Nanobody substitutions against a Closterium RNase H-like domain protein

Target sequence: MSPPVLRIADSERPFEVITDASDIAIGAVLMQDFGNGLQPIAYESRKMQSAERNYPVHYKEMLAIVYAFKMWRCYLTGADVTVRTDHKSL

Starting nanobody (VHH): EVQLVESGGGLVQPGGSLRLSCAASGYTSGIILTGWYRQAPGKGREFVAAIDADGFTAYADSVKGRFTISRDNSKNTVYLQMNSLRAEDTAVYYCAALHEYEPFAMYWGQGTQVTVSS

The two are predicted to dock like this:
Amino acid sequence: MSPPVLRIADSERPFEVITDASDIAIGAVLMQDFGNGLQPIAYESRKMQSAERNYPVHYKEMLAIVYAFKMWRCYLTGADVTVRTDHKSL
Amino acid sequence: EVQLVESGGGLVQPGGSLRLSCAASGYTSGIILTGWYRQAPGKGREFVAAIDADGFTAYADSVKGRFTISRDNSKNTVYLQMNSLRAEDTAVYYCAALHEYEPFAMYWGQGTQVTVSS
């Protein structure tokens, strides 16, 4: 098993951020479509703190968005950005 | 604590427009992200759009290009301009705010109904 190949960001293309928040981790993938579907540019994750594990799912979703904006500020400034969550709330 | 009050919902025809407002009051200095969720009958709340303290915006794919989120800092108010409305946009729209301090640092408004119908 090898890690996915990361593409170099193209500031002229829209970015898509896919967020994921589980009971143990907050994560996000920065993506762009170069003509053959979405390809990863970067991955970031961090471990949930004990207090965070009991937060409602929508808190975790919004926290993941803040995390992505913080980690990828240099890519996202002035860019066309779409966010998708990996989790649908019920 | 923070209180969020939504307004601007209503009945509108397909293709129409509405502007929702979310006014924040109370302990607002720690809000780092404000956004909108919506809940259609029989479904869970789904993410619509968000704006952070620096003005960065994010949209769900289903609304991008039709909805615009913005903020007026002088009024502690976040707006959602909804254009080209469709029947599937019918839902209760909730304002939500993420506050930087723990615990339970997420706040919700009471919701405003948006109905898109002929």

The target was a reverse transcriptase RNase H-like domain-containing protein, possibly a single domain of it, from the Closterium peracerosum-strigosum-littorale complex. Residues are numbered sequentially along each chain, without an antibody scheme. All structures were computed, and every binding outcome is a prediction drawn from a modeled interface rather than a measurement.

The site combined a largely hydrophobic helical face, running from target H58 through M62, I65, V66 and F69 to R73, with a neighboring strand carrying V81 to R84. The binder's CDR3 and framework covered the H58 end, CDR1 lay over the middle, and CDR2 reached F69, R73 and the strand. Each step was compared with the reference, the best design up to that point, beginning with the starting nanobody.

Step 1. With T to K at position 57, in CDR2, the predicted grip on the target neither tightened nor loosened. T57 had only grazed target F69 and V81, whereas K57 made a backbone-to-backbone hydrogen bond with V81. Binder F104 gained contact with target Y55, but binder K64 lost its salt bridge to target D80. These changes may have canceled out, and the reference stayed.

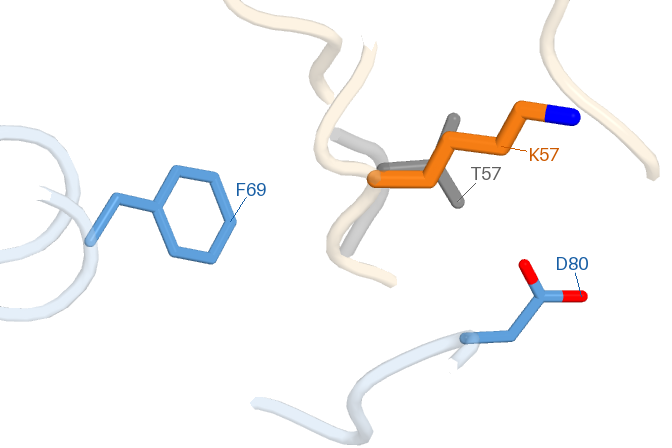
T to K at position 57 near target F69 and D80, with the old side chain gray, the new one orange and target residues blue. Here and below, any dashes link polar atoms that lie close in one sampled model; the description keeps to bonds found in a majority of the models.

Step 2. When A to V at position 58 was put into CDR2, predicted affinity fell. A58 had rested against target F69 and V83. Valine reached V81 as well, while binder K64 lost its hydrogen bond to target T82. The branched side chain may have crowded the junction of helix and strand, and it was dropped.

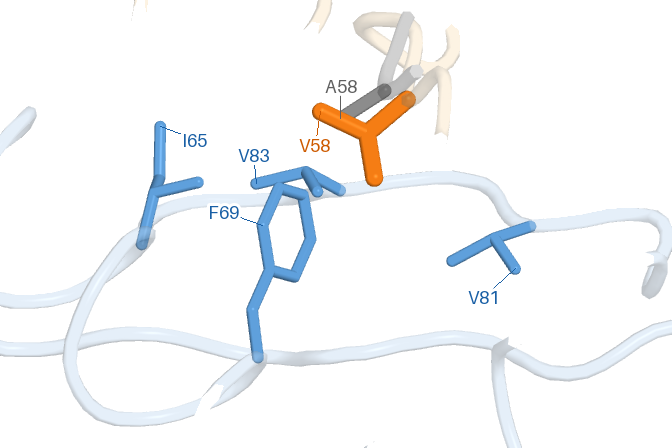
A to V at position 58, with target I65, F69, V81 and V83.

Step 3. Against the reference, F to D at position 56 with A to Y at position 58 lowered predicted affinity sharply. F56 had lain against target F69, R73 and T77, but the variant could not be placed reliably, so its contacts were unknown. Either charge beside target F69 or a bulky ring in place of alanine could have been responsible. Neither was kept.

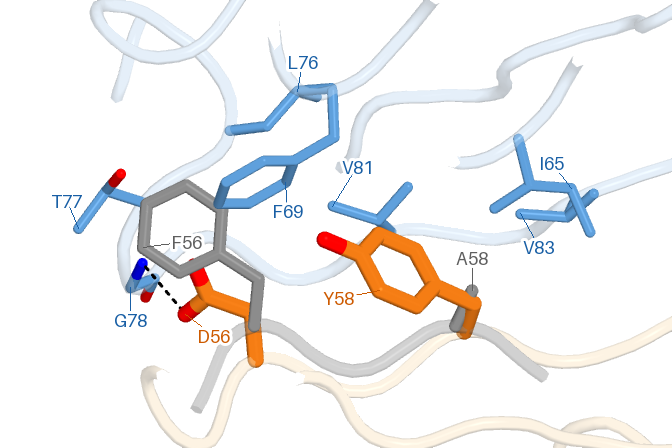
F to D at position 56 and A to Y at position 58, with target residues including F69, L76, T77 and V83.

Step 4. Introducing Y to F at position 59 and L to N at position 98 greatly weakened predicted binding, and the pair was discarded. Binder Y59, in CDR2, had hydrogen-bonded to target V83 through its backbone, which phenylalanine could also do in principle. L98, in CDR3, had nestled against target Y59, M62 and L63, a greasy patch ill suited to an amide. That made N98 a plausible cause, but no dependable model emerged and the effects were not separated.

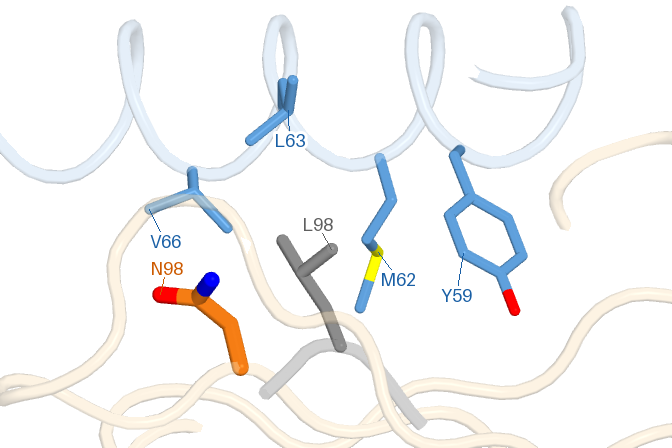
L to N at position 98, with target Y59, M62, L63 and V66.

Step 5. F to N at position 56 with L to R at position 98 gave what was predicted to be a much worse binder. Both put polar groups where hydrophobic side chains had met the helical face, around target F69 and M62 respectively. With the binding mode uncertain, the loss could not be assigned to either, and the reference stood.

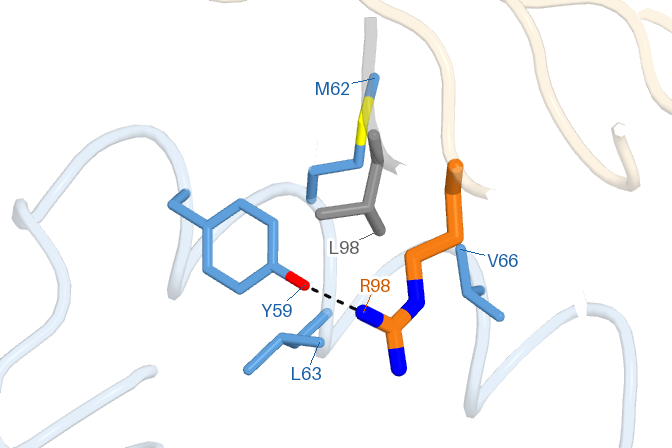
L to R at position 98, with target Y59, M62, L63 and V66.

Step 6. The I to F substitution at position 32, in CDR1, seemed to hurt predicted binding. I32 had sat against target V66. A rigid aromatic ring may have fitted there less well than isoleucine, although the modeled complex was too uncertain to show this. Isoleucine was retained.

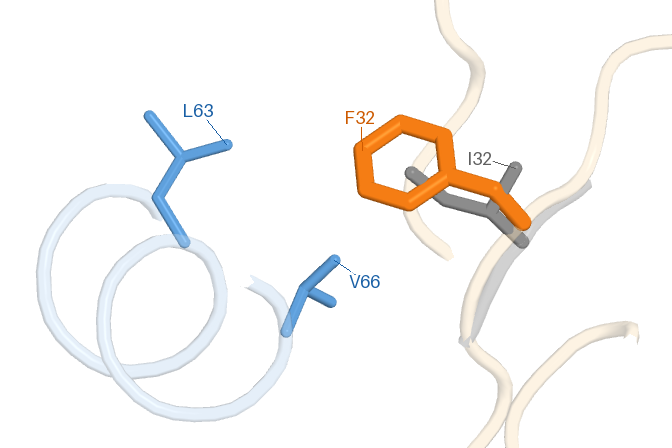
I to F at position 32, with target L63 and V66.

Step 7. With F to W at position 56 and L to V at position 98, the predicted grip loosened greatly. Both positions stayed hydrophobic, so size or shape was the likelier problem: a larger ring by target F69, or a shorter side chain by target L63. No trustworthy placement was found, and neither substitution went forward.

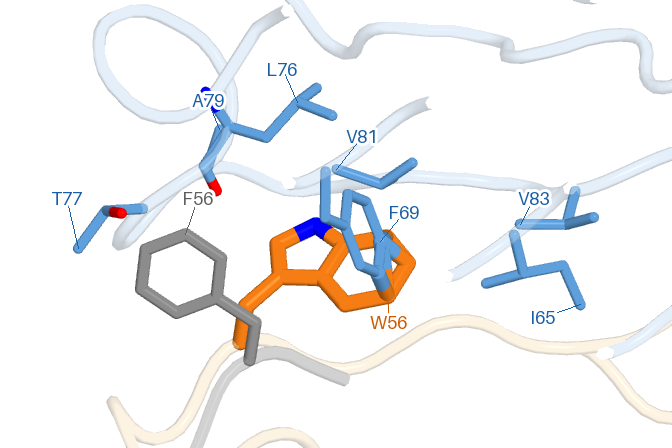
F to W at position 56, with target residues including F69, L76, T77 and V81.

Step 8. When L to N at position 33 and D to L at position 54 went in together, predicted affinity fell steeply. In CDR1, L33 had covered target M62, I65, V66 and F69, and in CDR2, D54 had formed a salt bridge with target R73. The pair removed both a central hydrophobic side chain and a complementary charge, and either loss might have mattered. The variant had no reliable modeled position and was set aside.

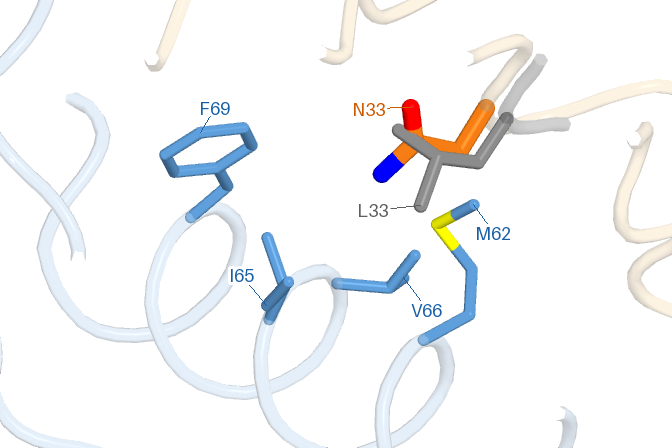
L to N at position 33, with target M62, I65, V66 and F69.

Step 9. Relative to the reference, E to P at position 102, in CDR3, kept predicted affinity near baseline. E102 had only brushed target Q49 and A51, and proline made no lasting contact. Binder K64 also stopped resting against target T82. The glutamate apparently contributed little, and the reference was unchanged.

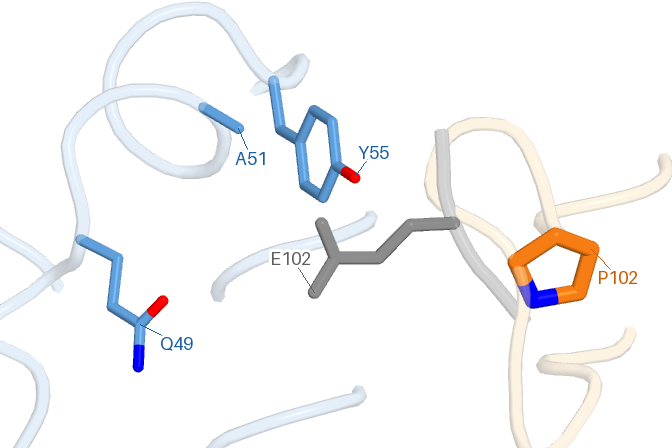
E to P at position 102, with target Q49, A51 and Y55.

Step 10. Introducing A to G at position 58 raised predicted binding, and this design became the reference. Alanine had pressed on target F69 and V83, whereas glycine only skimmed F69, V81 and V83, so added contact at this position did not explain the gain. Removing the methyl group may have let CDR2 settle more comfortably against the strand, consistent with the loss seen for valine.

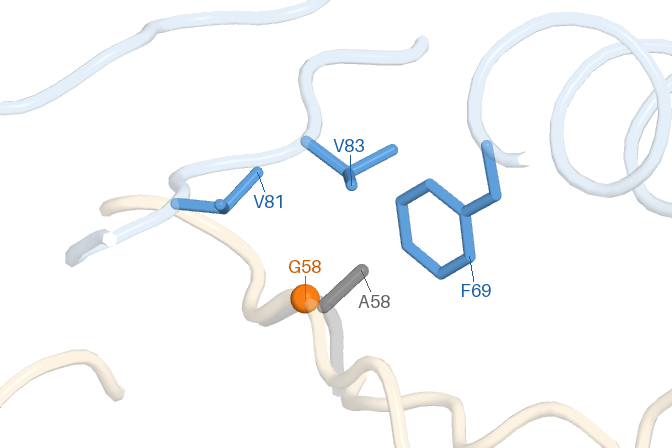
A to G at position 58, with target F69, V81 and V83.

Step 11. S to D at position 29, in CDR1, was predicted to be a roughly neutral change. Neither residue made persistent contact with the target, so the new charge had no evident partner. It was not adopted.

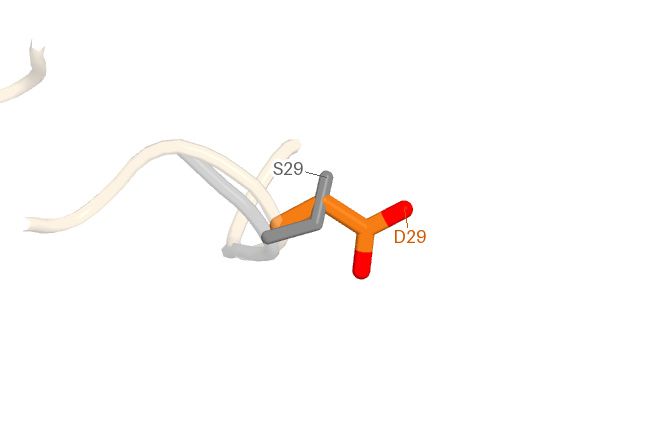
S to D at position 29, with no target residue close enough to be drawn.

Step 12. The F to G substitution at position 104, in CDR3, seemed to do little to predicted binding. The ring had leaned on target Y55 and Y59, while glycine instead made a backbone hydrogen bond to target Y59. That bond may have offset the lost aromatic contact, or the ring may have added little. The reference kept F104.

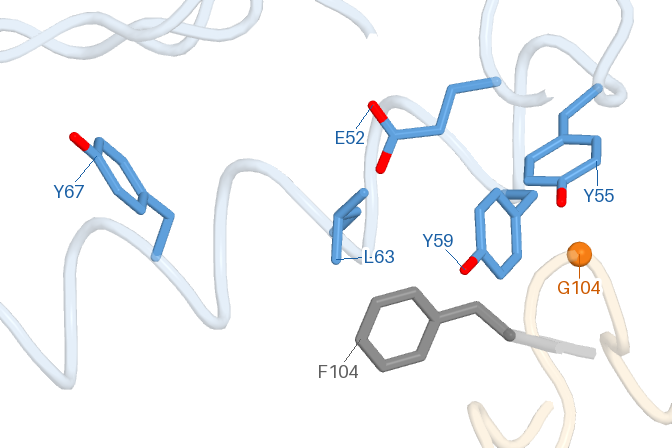
F to G at position 104, with target residues including Y55, Y59 and L63.

Step 13. With A to Y at position 96, at the base of CDR3, the predicted grip loosened. Both residues contacted target M62, and binder K64 gained contact with target V81, so the contacts did not account for the decline. Tyrosine may have been too bulky for a spot already surrounded by other binder side chains. Alanine stayed.

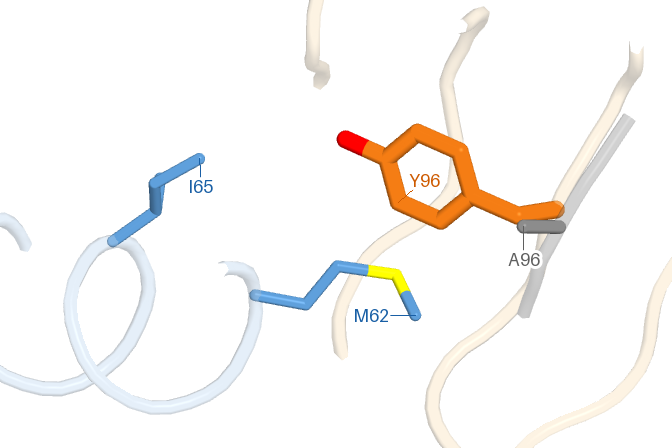
A to Y at position 96, with target M62 and I65.

Step 14. When L to V at position 98 was put in alone, predicted affinity held. Valine kept contact with target Y59 and M62 but no longer reached L63, which appeared dispensable. This pointed toward W56 as the trouble in step 7, although that design still carried A58. The reference retained leucine.

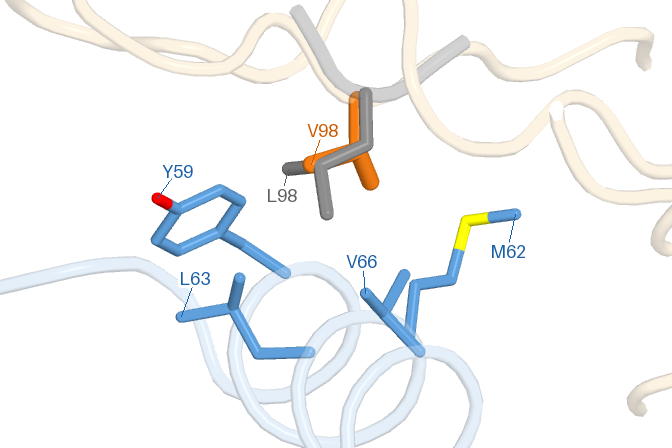
L to V at position 98, with target Y59, M62, L63 and V66.

Step 15. Compared with the reference, F to I at position 56 with T to K at position 57 raised predicted affinity, and both were carried forward. I56 kept the phenylalanine's contacts with target F69, R73 and L76 but gave up T77. K57 again replaced threonine's glancing contacts with a backbone hydrogen bond to target V81. Binder Y59 gained contact with target D80, and binder K64 exchanged its salt bridge with D80 for a hydrogen bond to that residue's backbone. A compact hydrophobic side chain and fuller strand pairing may have worked together. Neither could take sole credit, since I56 was never tried alone and K57 had been neutral only in the A58 background.

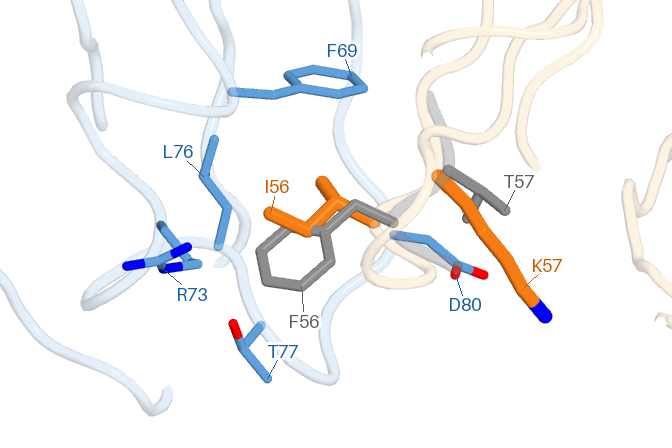
F to I at position 56 and T to K at position 57, with target F69, R73, L76, T77 and D80.

Step 16. Introducing G to M at position 58 lowered predicted binding sharply, and it was not kept. Where glycine had made only light contact, methionine pushed against target I65, F69 and V83. Binder I56 gained contact with target T77, and K57 with target D80. However, binder L33 lost target I65, D52 lost target F69, and R45 lost its backbone hydrogen bond to target H58. The long side chain probably acted as a wedge, disturbing the fit along the helix.

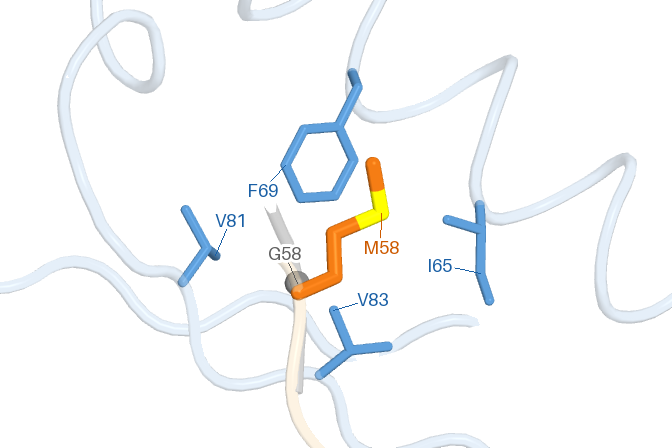
G to M at position 58, with target I65, F69, V81 and V83.

The best design came from step 15 and carried F to I at position 56, T to K at position 57 and A to G at position 58. It was predicted to bind far better than the start, with moderate confidence in the modeled interface.

Final nanobody: EVQLVESGGGLVQPGGSLRLSCAASGYTSGIILTGWYRQAPGKGREFVAAIDADGIKGYADSVKGRFTISRDNSKNTVYLQMNSLRAEDTAVYYCAALHEYEPFAMYWGQGTQVTVSS

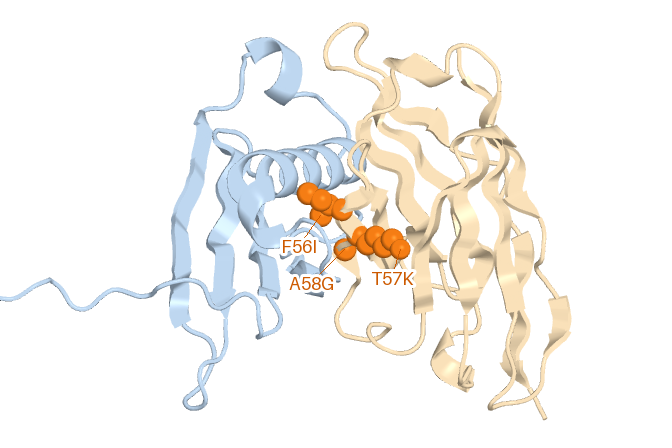
The whole final complex, with the target pale blue, the binder pale orange and side chains that differ from the start as orange spheres.

The predictions favored hydrophobic cover of the target's helical face together with backbone pairing along its strand. On the helical face, binder I32 and L33 covered the region around target V66, leucine or valine suited position 98, and alanine was preferable to tyrosine at 96. Along the strand, glycine was best at binder position 58, flanked by K57 and Y59 bonding to the backbone of target V81 and V83, with isoleucine at 56 in the best combination. The final model also paired binder D54 with target R73 and binder D61 with target R84, set binder K64 against target D80 to T82, and gathered binder Y37, R45, M106 and W108 around target H58, though none of these was tested alone. Binder positions 29, 102 and 104 tolerated the substitutions tried. The predictions argued against bulk at 58 above all, and against aromatic rings at 32 and 96. On the weaker evidence of paired substitutions, they also disfavored tryptophan at 56, polar side chains at 33, 56 and 98, and removal of the charge at 54.